# Fitting a minibinder to Weaselvirus thioredoxin

The binder covers a patch of Weaselvirus thioredoxin made of an exposed strand edge, a neighbouring helix and nearby loops. The surface mixes aromatic and aliphatic side chains with charged ones. All structures and binding outcomes here come from computer prediction, not measurement.

Target sequence: MKTLIVYGQDLDNCVLCRQYEPVVQMLIEEGYEVERIDAFTPEGIANPRNLEYQVMGTPTTIILNDGEYETQFVGARPLSFMHKLLEN

Starting binder: QKVTVTFYSSGEGQMFMNVFIEDEKGNEASMDVKIEFSEDKNGKKSIRRFIFELSGPEKLEDIIIEKIKEIRDFAKKLYLN

Modelled complex:
């Protein structure tokens, strides 16, 4: 089962985060497990997963398969891209 | 269509690839892939990082996704045998 970790920030400060938000919300509504991390809040900065990933910008999506790291990418992607990427 | 893959490495346990795709109409897509491998205390190897960055039109995204999966399978065969 694939799960997502999505790094973001305040939508007022991130155009790509705003573009990606409806895609992420649709994936949640479709039943994907999505953990959200705000890269610029104290809680986000202290998140223990930061040691596991090299986050270079926002939005960043990390995909796990049965808890095992699979891939990550930076930027917003349309829902069709996400469905194709996640279907395997 | 034409797909060009360039390999290069910067150290033990790391691989860098660039994938360039051009179709017959001249549409172009590019993907940079960073792969990092790790080994646990029992000698079990795994992919620690698989990071891709993409550019290109939406109509080439099917080809890009196919290449992401092929590159991951290739990396597993190369380093996890």
């Amino acid at each position: 089962m694939k799960t997502l970790i999505v790094y973001g920030q305040d939508l007022d400060n991130c155009v790509l985060c705003r573009q990606y938000e409806p895609v992420v919300q649709m994936l949640i509504e479709e039943g994907y497990e999505v953990e959200r991390i705000d890269a610029f809040t104290p809680e986000g900065i202290a998140n223990p997963r930061n040691l596991e990933y090299q986050v270079m910008g926002t939005p960043t999506t990390i995909i796990l398969n049965d808890g095992e790291y699979e891939t990550q990418f930076v930027g917003a992607r349309p829902l069709s891209f996400m469905h194709k990427l996640l279907e395997n | 269509q034409k797909v060009t893959v360039t390999f290069y490495s910067s150290g033990e346990g790391q691989m860098f690839m660039n994938v360039f795709i051009e179709d017959e109409k001249g549409n172009e897509a590019s993907m940079d892939v960073k792969i990092e491998f790790s080994e646990d205390k029992n000698g079990k190897k795994s992919i620690r990082r698989f990071i891709f960055e993409l550019s290109g039109p939406e109509k080439l995204e099917d080809i890009i996704i196919e290449k992401i999966k092929e590159i991951r399978d290739f990396a597993k065969k190369l380093y996890l045998n």

Each trial makes one or more replacements in the binder and is compared with the running best, initially the starting design.

## Trial 1

What does I65F do in the binder's helix? Predicted affinity decreases, so it is dropped. Ile65 rests on target Phe81, Lys84 and Leu85. Phenylalanine trades Phe81 for Asn88, and binder Lys69 and Arg72 lose hydrogen bonds to the target backbone. The ring may be too bulky here.

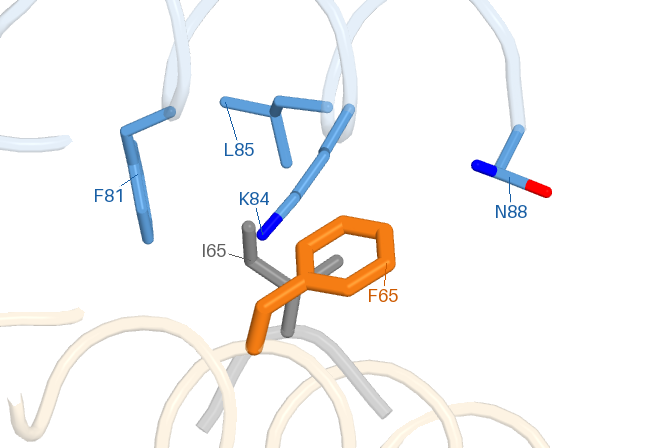
I65F beside target Phe81, Lys84, Leu85 and Asn88, with the old side chain gray, the new one orange and target residues blue. Each close-up shows one of several predicted models, with close polar atoms joined by dashes; the text counts only contacts that most of the models share.

## Trial 2

How does the binder fare with F50H in its fourth strand, together with I65V? The pair lowers predicted affinity and is discarded. Phe50 lies against target Thr71 and pairs its backbone with Gln72. The variant cannot be placed reliably, so there are no new contacts to explain the decrease.

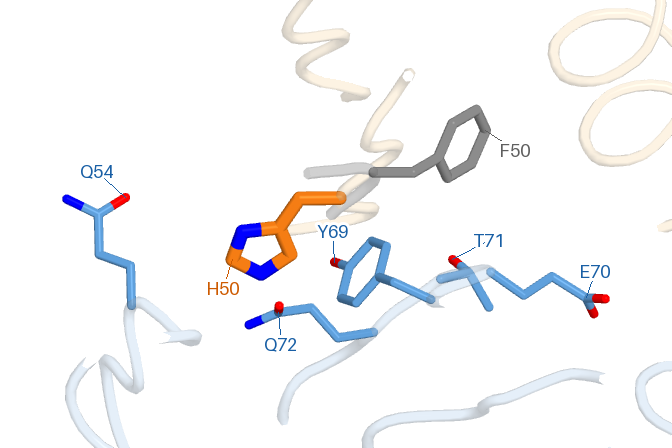
F50H, overlaid on the earlier pose, near target Tyr69, Thr71 and Gln72.

## Trial 3

What happens when G56Y adds a ring to a binder loop? Predicted affinity increases, making this the running best. Gly56 has no lasting contact, whereas tyrosine meets target Phe81, as binder Ile68 now does. Covering that aromatic surface probably helps. Elsewhere, binder Leu54 leaves target Arg77, and binder Arg72 exchanges hydrogen bonds to the target backbone for a salt bridge with Glu70.

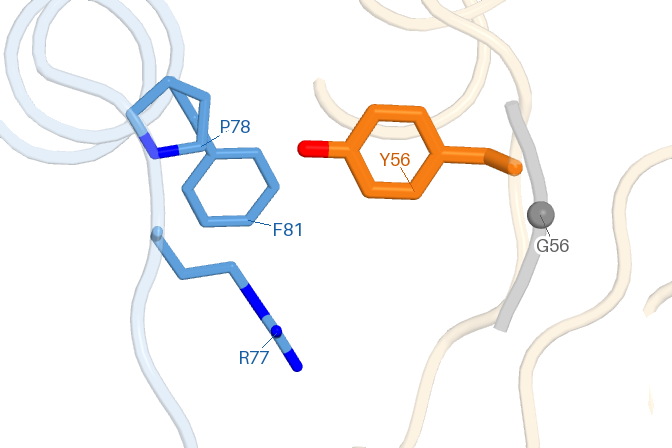
G56Y beside target Arg77, Pro78 and Phe81.

## Trial 4

What follows from shortening a helix side chain with I65A? Predicted affinity decreases sharply, and Ile65 stays. The binding position becomes uncertain. Alanine's methyl group is probably too small to fill the space against target Phe81, Lys84 and Leu85.

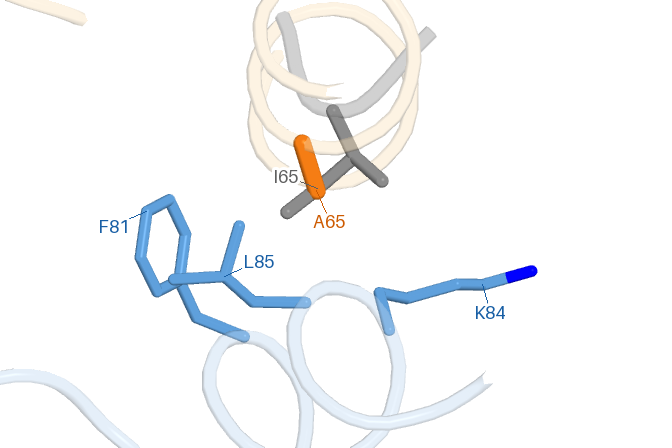
I65A beside target Phe81, Lys84 and Leu85.

## Trial 5

What about Y56K in the loop and D62T in the helix? A large decrease in predicted affinity rules them out. They remove the ring against target Phe81 and the acid that pairs with target Lys84. Either loss could matter, and no dependable pose emerges.

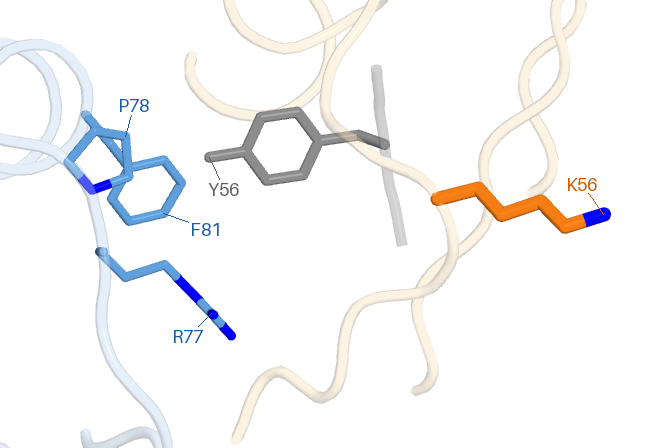
Y56K, overlaid on the earlier pose, near target Arg77, Pro78 and Phe81.

## Trial 6

How do R48F and R49L in the strand combine with Y56E? Predicted affinity decreases, and none is kept. Phe48 gains packing on target Glu52, Tyr53 and Tyr69. Leu49 gives up arginine's hydrogen bonds to target Glu52 and Gln54 and takes on backbone bonds to Tyr69 and Gln72, so the strand pairing shifts. Glu56 still touches target Phe81 and forms a salt bridge with Arg77. These contacts do not single out a cause.

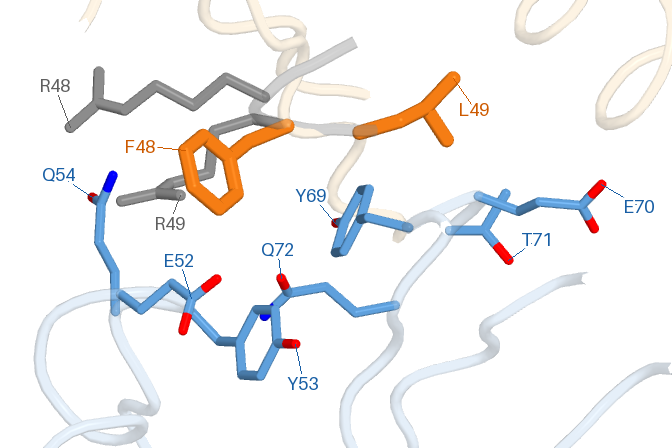
R48F and R49L near target Glu52, Tyr53, Gln54, Tyr69 and Gln72.

## Trial 7

What do the adjacent replacements R49I and F50N do? Together they increase predicted affinity and join the running best. Ile49 takes over from Phe50 in bonding to target Tyr69 and Gln72 through its backbone, while Asn50 lies against Met56 and Gln72. Binder Arg48 now reaches target Glu52, and binder Lys34 bonds to Gln54. Trial 6 shows a similar shift, so the side chains occupying the new alignment probably matter too.

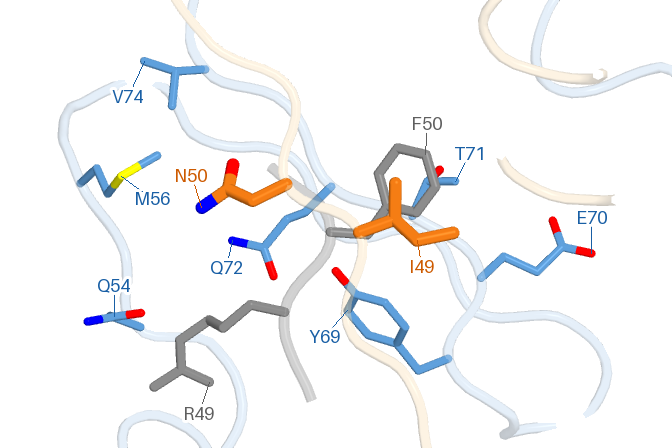
R49I and F50N, with the old binder overlaid on the new pose, near target Met56, Tyr69, Thr71 and Gln72.

## Trial 8

Does L54M in the loop make a difference? Predicted affinity increases, and methionine is carried forward. It keeps leucine's contacts with target Arg77 and Phe81 and also reaches Phe73, perhaps because its longer, flexible chain fits between these groups. Binder Arg48 also gains a salt bridge with target Glu52.

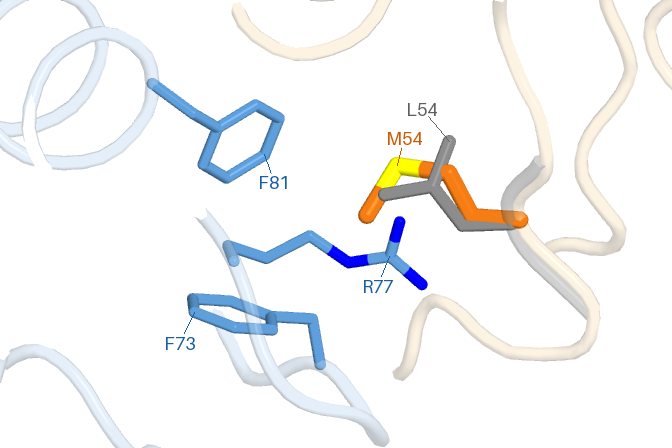
L54M beside target Phe73, Arg77 and Phe81.

## Trial 9

What does I65V do alone? Predicted affinity is about the same, so the running best stands. Valine touches target Phe81, Lys84 and Leu85 just as isoleucine does, and binder Ile68 gains contact with Leu85. Either branched side chain seems to fit.

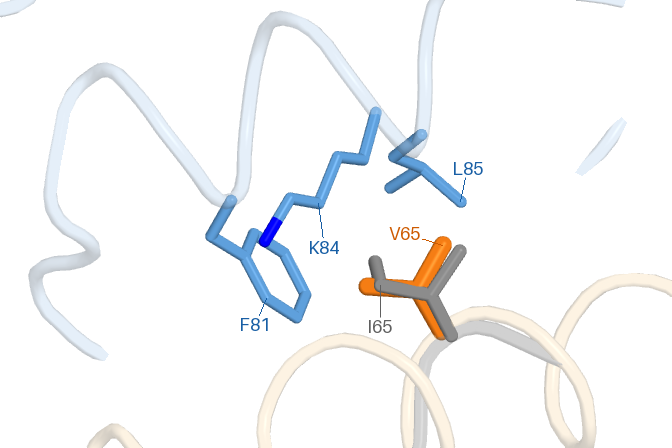
I65V beside target Phe81, Lys84 and Leu85.

## Trial 10

What if I65V comes with Q14I and E36L, in the second and third strands? Predicted affinity increases, and all three are kept. Val65 packs as in trial 9, which points to the added replacements. Yet position 14 has no stable target contact and position 36 only grazes target Gln54, before and after. The contacts leave the gain unexplained.

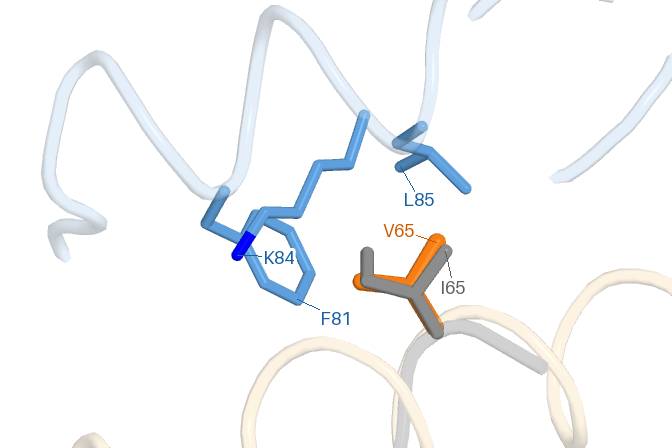
I65V next to target Phe81, Lys84 and Leu85.

## Trial 11

Does I47L in the fourth strand matter? Predicted affinity holds roughly steady, and Ile47 remains. Both side chains merely brush target Tyr69. A salt bridge appears between binder Lys76 and target Glu70, without evident benefit.

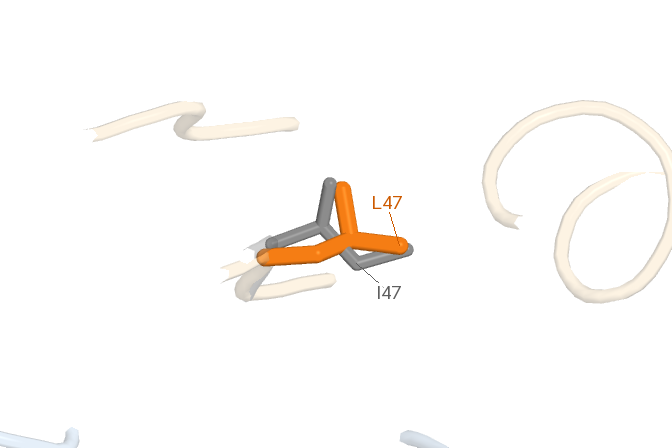
I47L, with no target residue close enough to draw.

## Trial 12

What comes of K34R and I51F in the strands, with V65F in the helix? Predicted affinity decreases steeply, and the set is dropped. Lys34 bonds to target Gln54, Ile51 sits against Phe73, and Val65 contacts the target helix. With all three enlarged, the binder has no trustworthy placement. Crowding is plausible, given trial 1, but no one replacement can be blamed.

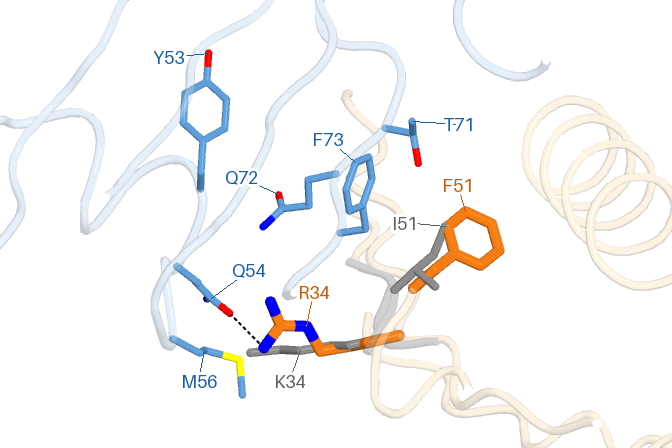
K34R and I51F near target Gln54, Gln72 and Phe73.

## Trial 13

What happens when I49R and N50F restore the starting residues? There is a large decrease in predicted affinity, so Ile49 and Asn50 stay. Backbone pairing with target Gln72 returns to positions 50 and 52. Arg49 contacts target Glu52, while binder Arg48 loses its salt bridge there. This supports the pair from trial 7 without separating its members.

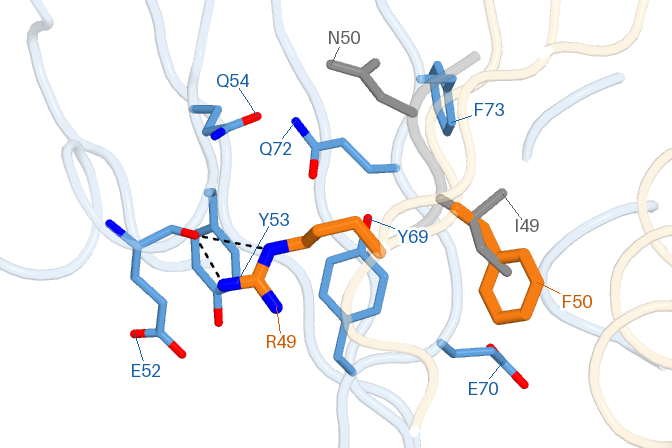
I49R and N50F near target Glu52, Tyr53, Tyr69 and Gln72.

## Trial 14

What does S46T do in the fourth strand? It leaves predicted affinity essentially unchanged and is not adopted. Neither serine nor threonine keeps in touch with the target.

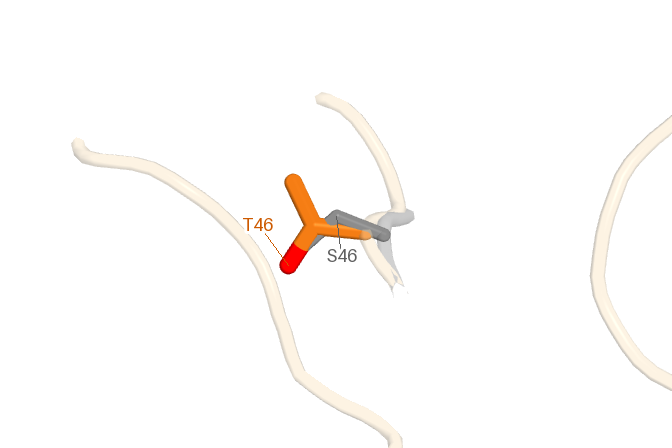
S46T, with no target residue close enough to draw.

## Trial 15

How does the helix respond to E61P? Predicted affinity decreases greatly, and Glu61 is retained. Glutamate bonds to target Ser80, lies against Phe81 and pairs its charge with Lys84. Proline lacks that acid and may also distort the helix, though the variant's pose is too uncertain to tell.

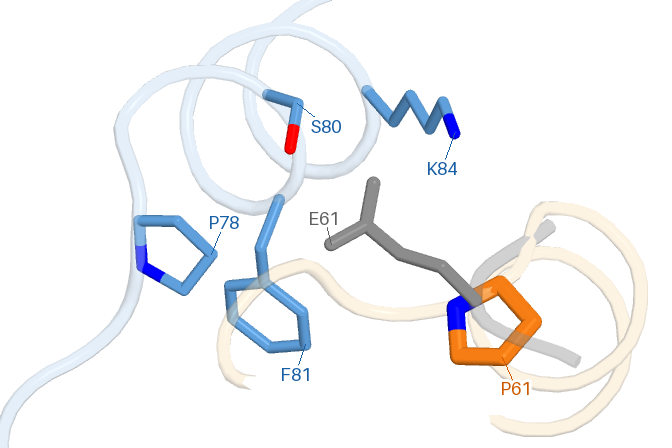
E61P, overlaid on the earlier pose, near target Ser80, Phe81 and Lys84.

## Trial 16

What is the effect of E39V in the third strand? Predicted affinity hardly moves, and the running best stands. Neither residue makes a persistent target contact, which probably explains why the lost charge matters little.

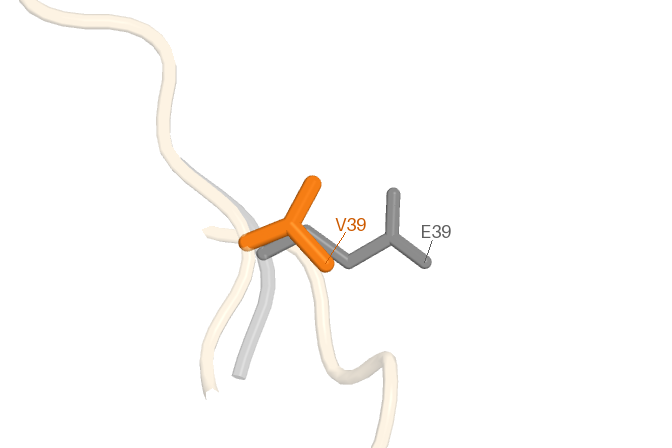
E39V, with no target residue close enough to draw.

## The resulting design

The overall best comes from trial 10 and carries Q14I, E36L, R49I, F50N, L54M, G56Y and I65V. Its interface is modelled with confidence, and its predicted affinity is far above that of the start.

Final binder: QKVTVTFYSSGEGIMFMNVFIEDEKGNEASMDVKILFSEDKNGKKSIRINIFEMSYPEKLEDIIVEKIKEIRDFAKKLYLN

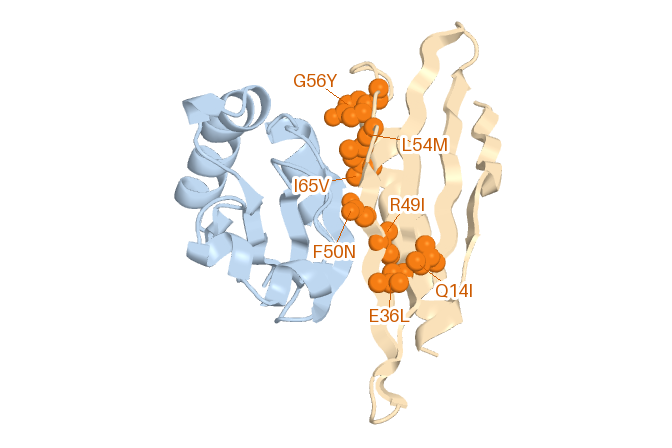
The final complex, with the target pale blue, the binder pale orange and side chains that differ from the start as orange spheres.

## What this target wants

Along the target's strand, the predictions favor backbone pairing from binder Ile49 and Ile51 to Gln72 and Val74. Ile49 and Asn50 are favored as a pair, in an alignment that lets binder Arg48 meet target Glu52.

Around target Phe81 and Leu85, they favor hydrophobic cover: flexible methionine at binder position 54, an aromatic ring at 56, and isoleucine or valine at 65, supported by Ile68. Binder Glu61 and Asp62 supply acids for target Lys84, although Asp62 is never tested alone.

The predictions argue against alanine or phenylalanine at binder position 65, proline at 61, and Arg49 paired with Phe50. The replacements tried at peripheral positions 39, 46 and 47 make little predicted difference.